Student: The target is a TRASH domain-containing protein from Acidobacteriota, possibly just one domain of it, and the site spans several loops and a neighbouring helical surface. The binder is an antibody Fv, with its heavy chain (HC) and light chain (LC) each numbered sequentially.

Target sequence: MLHAALLTLAVLAAPAAPKAKPATNTLDPVCKMKVEPKWASVTVRGQEYKVCSKHCATSMEKNPDKYLNQDGSVKAEKK

Starting binder: VH: EVQLVESGGGLVQPGGSLRLSCAASGLTISDNWMSWVRQAPGKGLEWVSVFYHDGGTHNADSVKGRFTISRDNSKNTLYLQMNSLRAEDTAVYYCARDQGPYGMDVWGQGTTVTVSS VL: DIQMTQSPSSLSASVGDRVTITCRASQSVGERLNWYQQKPGKAPKLLIYAASRLQSGVPSRFSGSGSGTDFTLTISSLQPEDFAIYYCQESNFDTDPRTFGPGTKVDIK

The two are predicted to dock like this:
């Protein structure tokens, strides 16, 4: 299923599992672009994250620990 | 000042190979999505390939299996390896910073590839 | 794949005219539609992104509108430096290919 399935509210309607927490991130965890309100989300470990594209959604699913701290916060950009 | 400079274009026979380079200054290619876009003589723009900042890539169907996008972060340089070239690959090739949903906001001036007998 | 069309394919206009160029996508792209200007022998230049947002450094006579499948670029008062080819381009969330429209040439009358 595309992460867009989560984008179309399937998470809210389909499963008996606890509803994922709404996104609070201000930057896309992968590309670090500033989040727009209309962007779709990907769910990782019960938390939604707004992402700019299918590429970023897929990267979050494949390797979430590359982009997220253990507490689910988005890793700071290293300079 | 942000600048992208392409090089490596030239005349090549069908079936041949070329490697294009795009040297960046004022931006770090490993922090950005980078794309190649081409334009055949008298024709419109065609997206060719993207290198995502995190290492993923994607090619247009028209070049899949023949072209390979790559980068060397230590040289701040993007590459396009073009193999099995065809007459229809004749174009000016641009590299661009790709902002995903927000378009391509920095472009080089292009390098010309001519595939002819 | 998304097919993009532009109308008209070319037009002639006088300095000071209001110019409107349209772009149509074969399926909805939301607001993920960008506009570029290209002058002869030069690289494209981003004018409008996300359907209606003006890129930094672009004159305010340029504006964009639309969502879904139908989009418009408007030049409110054409200037001599605006004679160029204009391309629309989609960057839809679900597609990796970034499809450009075929272009609209704007010439001086």
């Amino acid at each position: 299923m595309l992460h867009a399935a989560l984008l179309t509210l399937a998470v809210l309607a389909a499963p008996a599992a606890p509803k994922a927490k709404p996104a609070t991130n201000t930057l896309d965890p992968v590309c670090k672009m500033k989040v727009e309100p209309k962007w779709a989300s990907v769910t990782v470990r019960g938390q939604e994250y707004k992402v700019c594209s299918k590429h970023c959604a897929t990267s979050m699913e494949k390797n979430p620990d590359k982009y997220l701290n253990q507490d689910g916060s988005v890793k700071a950009e290293k300079k | 000042e942000v600048q992208l400079v392409e090089s490596g274009g030239g005349l090549v026979q069908p079936g041949g190979s070329l490697r294009l380079s795009c040297a960046a200054s004022g931006l770090t290619i490993s922090d950005n999505w980078m794309s190649w876009v081409r334009q055949a003589p008298g024709k419109g723009l065609e997206w060719v390939s993207v290198f995502y900042h995190d290492g993923g890539t994607h090619n247009a169907d028209s070049v899949k299996g023949r072209f390979t996008i790559s980068r060397d972060n230590s040289k701040n340089t993007l590459y396009l390896q073009m193999n099995s070239l065809r007459a229809e690959d004749t174009a000016v090739y641009y590299c661009a910073r790709d902002q995903g949903p927000y378009g391509m906001d920095v472009w080089g001036q292009g390098t010309t590839v001519t595939v002819s007998s | 794949d998304i097919q993009m069309t532009q109308s008209p394919s070319s037009l002639s206009a006088s300095v000071g005219d209001r110019v409107t160029i349209t772009c149509r996508a074969s399926q909805s792209v939301g607001e993920r539609l960008n506009w570029y200007q290209q002058k002869p022998g030069k690289a494209p230049k981003l004018l409008i992104y996300a359907a209606s947002r003006l890129q930094s450094g672009v004159p305010s006579r340029f504006s964009g509108s639309g969502s879904g499948t139908d989009f418009t670029l408007t030049i409110s008062s054409l200037q001599p430096e605006d004679f160029a080819i204009y391309y629309c381009q989609e960057s839809n969330f679900d597609t990796d290919p970034r499809t450009f429209g075929p272009g609209t040439k704007v010439d001086i009358k």

How do the two meet?

Tutor: The structures and binding effects here are all model predictions, so experiments might show something different. HC Trp33, HC His53 and HC Pro101 gather around the target's Val30, Cys31, Cys52 and Cys56. HC Tyr52 and HC Asp54 meet a target helix at His55, while HC Tyr102 lies against target Glu36 and Trp39. LC Arg32 and LC Phe93 engage the target stretch from Val51 to Lys54, and LC Glu31 and LC Arg53 form salt bridges with target Lys38 and Glu36, respectively.

Student: Does HC H53N/LC D94E improve predicted binding to the target?

Tutor: Yes, by a large margin, and this mutant becomes the parent for what follows. In CDR-H2, His53 hydrogen-bonds to the backbone of target Val30 and rests against Val30 and Cys31. Asn keeps the hydrogen bond without the ring's packing. New contacts appear elsewhere: HC Trp33 with target Met33, HC Asp54 with target Val30, and HC Pro101 with target Trp39. LC residue 94 only grazes target Lys54, whether Asp or Glu. The smaller Asn may let the HC loops settle more snugly, but the two mutations arrive together, so neither can take the credit alone.

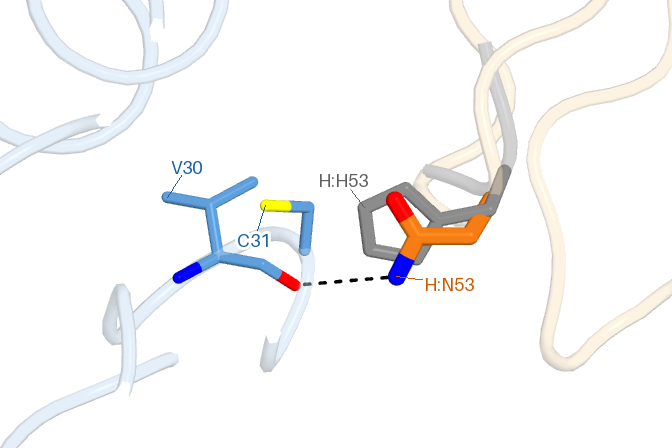
HC H53N is shown with the old side chain in gray, the new one in orange, and target Val30 and Cys31 in blue. Only one of the repeated predictions is pictured each time, with dashes for its possible hydrogen bonds; the text follows the consensus of the predictions, so the two can differ.

Student: If you tried HC Y52R/HC Y102F in this parent, what outcome for binding would you anticipate?

Tutor: A steep predicted decline, so the parent stays. HC Tyr52 leans on target His55. HC Tyr102, in CDR-H3, covers target Glu36 and Trp39 and hydrogen-bonds to Glu36 and the Lys34 backbone. Arg replaces a ring with a flexible, charged chain, and Phe removes a hydroxyl. Either could hurt, but the mutant cannot be placed reliably on the target, so its contacts are unknown.

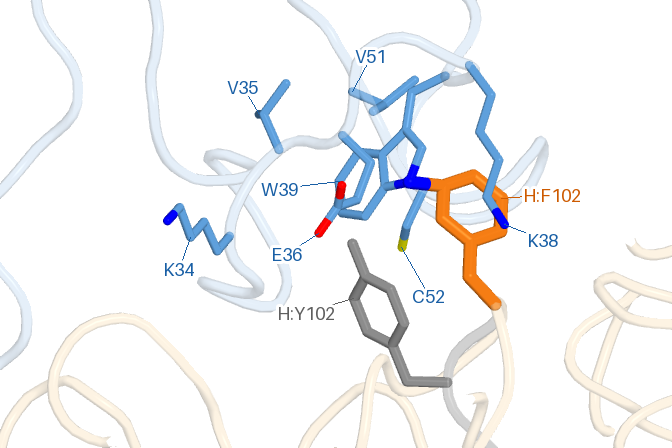
HC Y102F is shown with nearby target residues, including Lys34, Glu36 and Trp39.

Student: Is the computed effect of HC Y52N/LC F93Y on affinity positive, negative, or null?

Tutor: Strongly negative, and neither mutation is kept. LC Phe93, in CDR-L3, nestles against target Ala40 and Val51 through Lys54, and its backbone hydrogen-bonds to that of Lys54. Tyr adds a hydroxyl that may be hard to accommodate there, while Asn at HC 52 offers target His55 less surface than Tyr does. These are inferences from the parent, since the mutant's binding mode is uncertain.

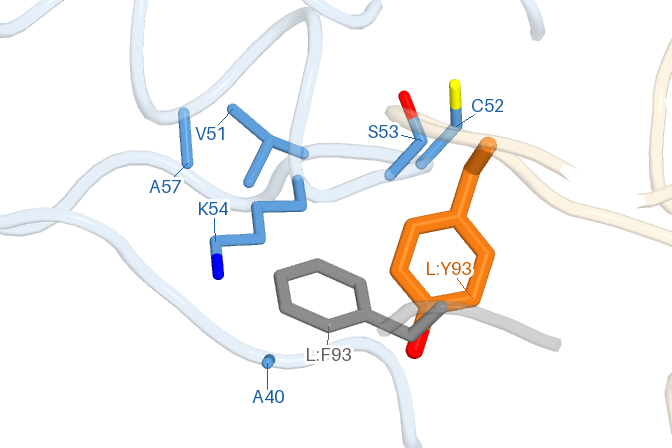
LC F93Y is laid onto the parent's pose beside target Ala40, Val51, Cys52, Ser53 and Lys54.

Student: Does HC W33S/HC P101I improve modelled binding?

Tutor: No, it makes predicted binding much worse, and the parent stands. HC Trp33, in CDR-H1, spreads across target Cys31, Met33, Cys52 and Cys56, and HC Pro101 touches target Trp39 and Cys52. No dependable arrangement emerges for the mutant. A broad indole suits sulfur-containing side chains that Ser could hardly cover, and losing Pro may also loosen CDR-H3.

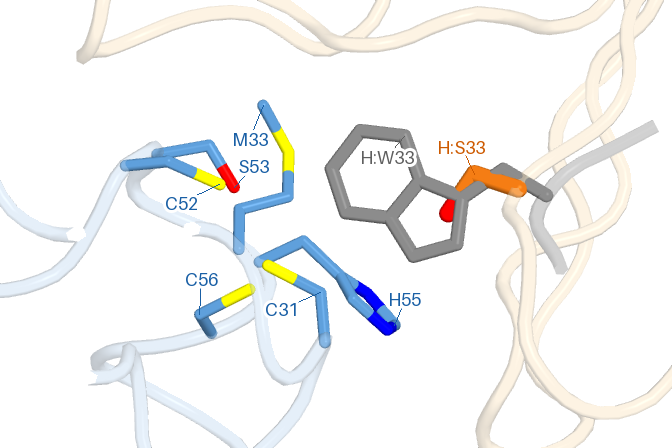
HC W33S is shown with target Cys31, Met33, Cys52 and Cys56.

Student: What would you anticipate for binding with HC D54N/LC F93I?

Tutor: A large predicted decline, so both are dropped. In the parent, HC Asp54 touches target Val30 and His55 and hydrogen-bonds to His55, Ser59 and Tyr67. Asn is similar in size, but it loses the charge and swaps an acceptor oxygen for a donor group. Ile keeps LC 93 hydrophobic but lacks the flat face of Phe. The mutant's placement is too uncertain to say which difference matters.

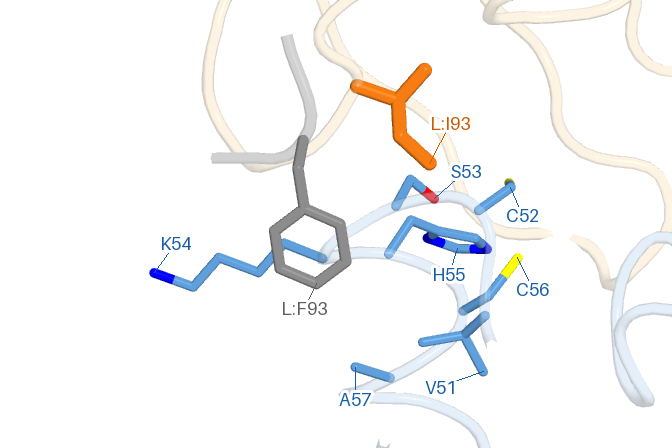
LC F93I is overlaid on the parent's pose along target Val51 through Ala57.

Student: And for HC D54N/LC R32L, is the expected effect on affinity positive, negative, or null?

Tutor: Negative by a wide margin, leaving the parent unchanged. LC Arg32, in CDR-L1, hydrogen-bonds to the backbone of target Cys52, which a Leu side chain cannot do. There is no trustworthy complex to inspect. Both mutants carrying HC D54N fare badly, which casts suspicion on it, but each has a second mutation that could explain the loss.

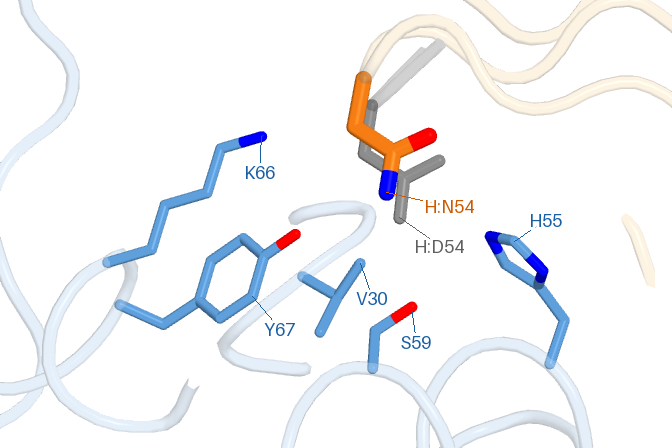
HC D54N is laid onto the parent's pose near target Val30, His55, Ser59, Lys66 and Tyr67.

Student: Does HC D54G/LC F93I improve predicted binding?

Tutor: No, it comes out far worse and is set aside. Gly removes the HC side chain that bonds to target His55, Ser59 and Tyr67, and may make CDR-H2 more flexible. The mutant's contacts are unresolved. Since Gly and Asn both do poorly alongside LC F93I, losing the LC Phe93 ring could be enough to account for both results.

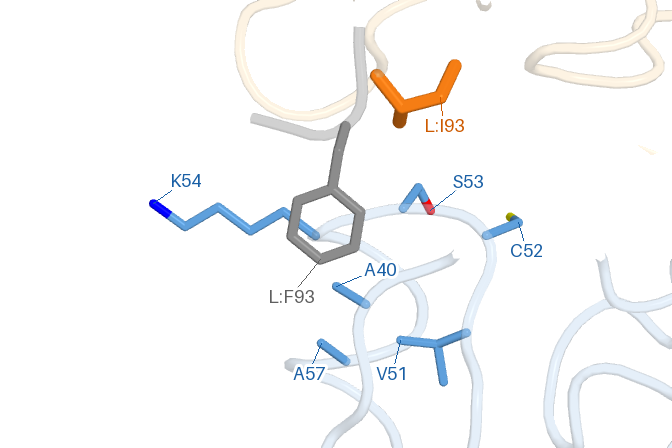
LC F93I is superimposed on the parent's pose with target Ala40, Val51 through Lys54, and Ala57.

Student: If you tried HC Y102K/LC F93I, what would you expect for binding?

Tutor: A sharp predicted decline, so we keep the parent. Lys at HC 102 could in principle pair with target Glu36, but the mutant has no reliable structure to support that idea. It gives up both the ring lying on target Trp39 and the ring beside target Val51 and Cys52, and a possible charge pair may be poor compensation.

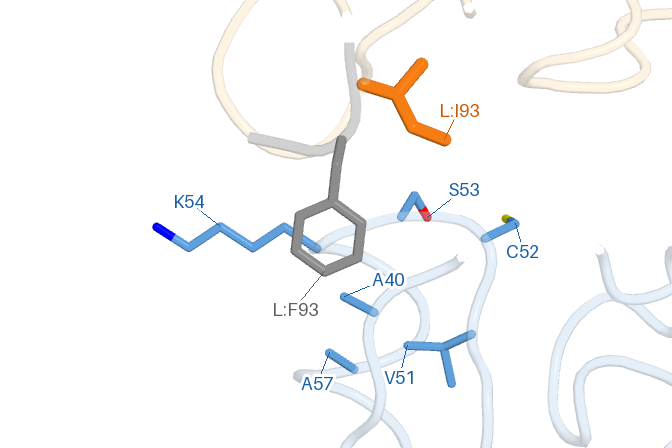
LC F93I is drawn on the parent's pose next to target residues including Ala40, Val51 and Cys52.

Student: Is the modelled effect of HC Y52L/HC N53L on affinity positive, negative, or null?

Tutor: Heavily negative, and neither is carried forward. These CDR-H2 neighbours do different jobs: Tyr52 lies against target His55, and Asn53 bonds to the backbone of target Val30. Leu has neither an aromatic ring nor a polar group, so it plausibly does both jobs poorly. Where this mutant would sit remains unclear.

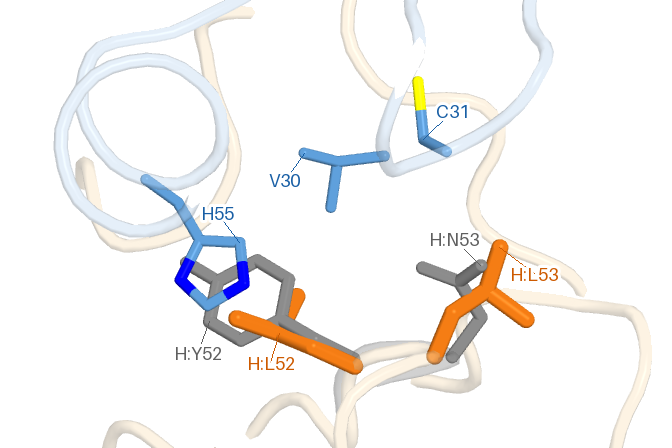
HC Y52L/HC N53L is laid onto the parent's pose beside target Val30, Cys31 and His55.

Student: Does HC Q99D/HC Y102R improve computed binding?

Tutor: No, it makes predicted binding far worse, and the parent is retained. Here the new contacts can be read. HC Arg102 keeps the hydrogen bond to the target Lys34 backbone and forms a salt bridge with Glu36, but loses Tyr's packing against Glu36 and Trp39. HC 99 only brushes target Met33, as Gln or as Asp. This suggests that a salt bridge cannot replace the ring's coverage, though the new charge at HC 99 may carry its own cost.

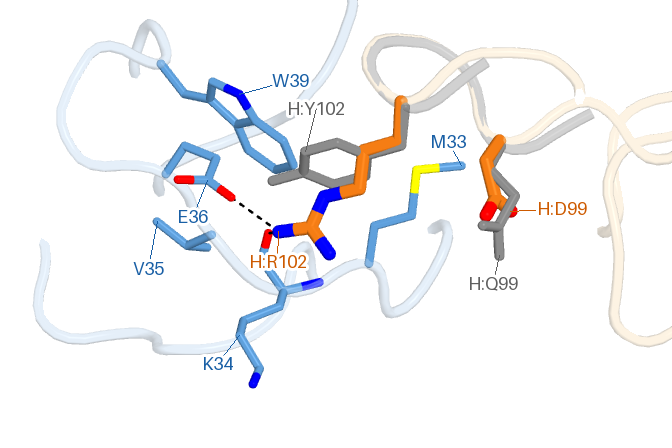
HC Q99D/HC Y102R is shown with target Met33, Lys34, Val35, Glu36 and Trp39.

Student: What outcome for binding would you anticipate from HC W33V/LC R32V?

Tutor: A major predicted decline, so the parent stays. HC Val33 still reaches target Met33 but leaves Cys31, Cys52 and Cys56. LC Val32 loses Arg's hydrogen bond to the target Cys52 backbone and makes no lasting contact. HC Asn53 picks up packing against target Cys31 and a hydrogen bond to its backbone, apparently too little to compensate. Val seems too short for one or both positions.

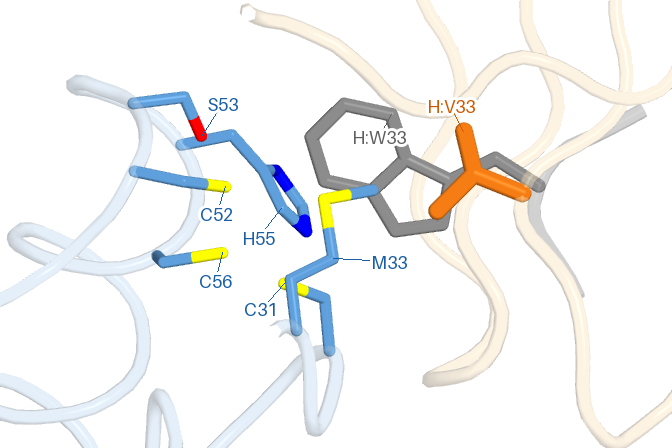
HC W33V is shown among target Cys31, Met33, Cys52, Ser53, His55 and Cys56.

Student: Is the predicted effect of HC D54W/LC E31D on affinity positive, negative, or null?

Tutor: Very negative, and both are discarded. Trp puts a bulky ring where HC Asp54 bonds to the target's polar helical surface. Asp at LC 31 keeps the charge but shortens the reach toward target Lys38. Crowding and a strained salt bridge are both plausible, but without a credible placement of the mutant they remain guesses.

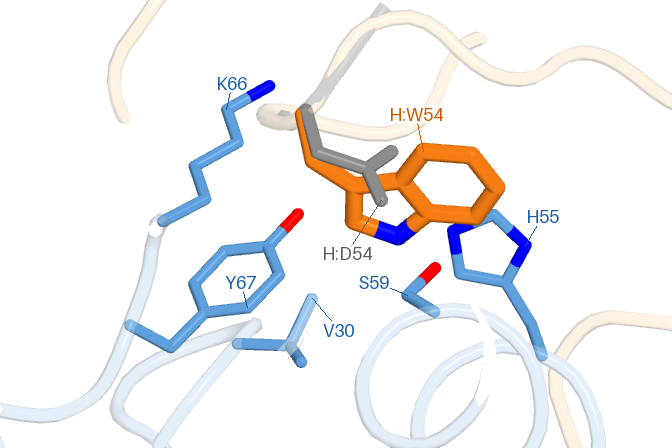
HC D54W is overlaid on the parent's pose with target Val30, His55, Ser59, Lys66 and Tyr67.

Student: Does HC D98N/LC D96W improve expected binding?

Tutor: No, predicted binding is worse, though less drastically than in the other declines, and the parent remains. HC Asp98 only skims target Met33, as LC Asp96 does target His55, and neither replacement holds a steady contact. Elsewhere, HC Pro101 loses its contact with target Trp39, and HC Tyr102 its hydrogen bond to the target Lys34 backbone. One or both aspartates may help to position CDR-H3.

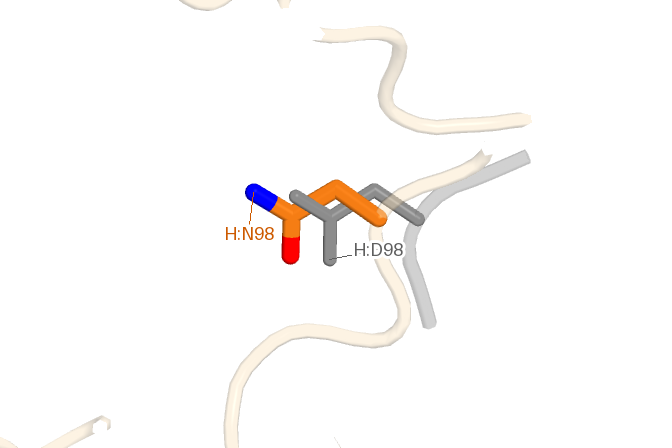
HC D98N is shown in close-up, with no target residue near enough to be drawn.

Student: If you tried HC Y102W/LC P97V, what outcome for binding would you anticipate?

Tutor: A predicted improvement, and this mutant becomes the parent. HC Trp102 keeps the packing against target Glu36 and Trp39 and the hydrogen bond to the Lys34 backbone. It gives up the hydrogen bond to Glu36 but extends over Met33 and Lys34, and HC Gln99 now also rests on target Met33. There are costs: HC Asp54 loses its contact with target Val30 and its bond to Tyr67, and HC Pro101 leaves target Cys52. LC 97 has no persistent target contact as Pro or Val. The larger ring is a tempting explanation, but an indirect effect of LC P97V on loop shape cannot be excluded.

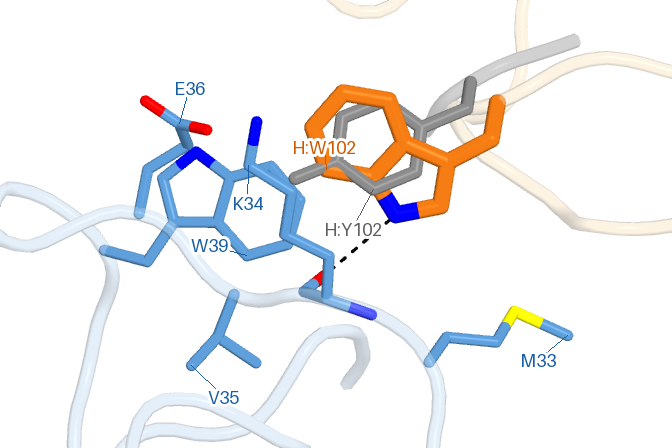
HC Y102W is shown with target Met33, Lys34, Val35, Glu36 and Trp39.

Student: Is the computed effect of HC N53L/LC F93L on affinity positive, negative, or null?

Tutor: Strongly negative, so the new parent stands. Leu cannot make HC Asn53's side-chain hydrogen bond to the target Val30 backbone, and at LC 93 it replaces the flat ring against target Ala40 and Val51 through Lys54 with a branched chain. The mutant's position on the target is in doubt, so I can only infer that hydrophobicity alone is not enough at one or both sites.

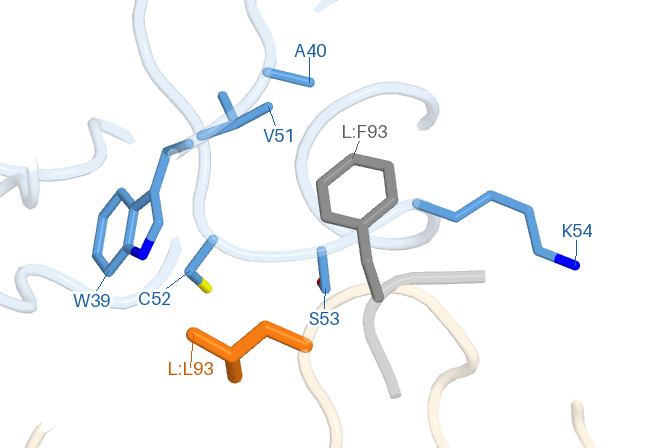
LC F93L is shown with target Trp39, Ala40 and Val51 through Lys54.

Student: Which design comes out best overall?

Tutor: The one carrying HC H53N/HC Y102W/LC D94E/LC P97V. It is predicted to bind far better than the starting design, and its interface is modelled with confidence.

Final binder: VH: EVQLVESGGGLVQPGGSLRLSCAASGLTISDNWMSWVRQAPGKGLEWVSVFYNDGGTHNADSVKGRFTISRDNSKNTLYLQMNSLRAEDTAVYYCARDQGPWGMDVWGQGTTVTVSS VL: DIQMTQSPSSLSASVGDRVTITCRASQSVGERLNWYQQKPGKAPKLLIYAASRLQSGVPSRFSGSGSGTDFTLTISSLQPEDFAIYYCQESNFETDVRTFGPGTKVDIK

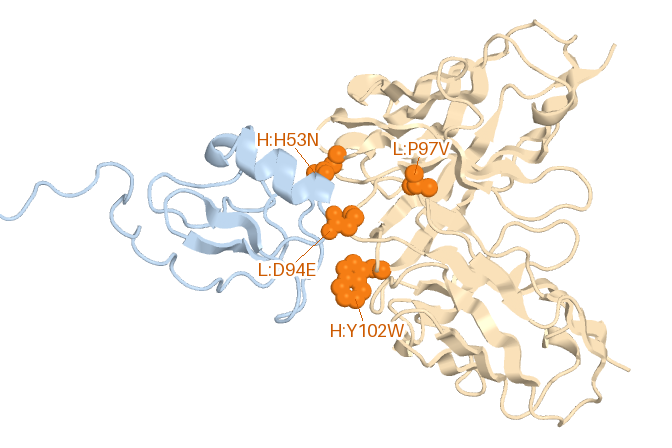
The whole final complex is shown with the target in pale blue, the binder in pale orange, and the side chains that differ from the start as orange spheres.

Student: So what does this target want from a binder?

Tutor: The predictions favor broad aromatic side chains over its loops: Trp at HC 33 on the target's cysteines and Met33, Trp at HC 102 across target Met33, Lys34, Glu36 and Trp39, and Phe at LC 93 along target Val51 to Lys54. Tyr at HC 52 adds a ring against target His55.

Around these, they favor polar groups of suitable reach: Asn at HC 53 and Arg at LC 32 for the target backbone, Asp at HC 54 for target His55 and Ser59, and LC Glu31 and LC Arg53 opposite target Lys38 and Glu36. Every mutant carries two mutations, so each single-position preference is an inference.

The predictions weigh against trading the rings for small, aliphatic or charged side chains, and against putting hydrophobic ones in place of the hydrogen-bonding residues. Even conservative swaps deserve caution, as do residues such as HC Asp98 and LC Asp96, which hardly meet the target but may support the loops that do.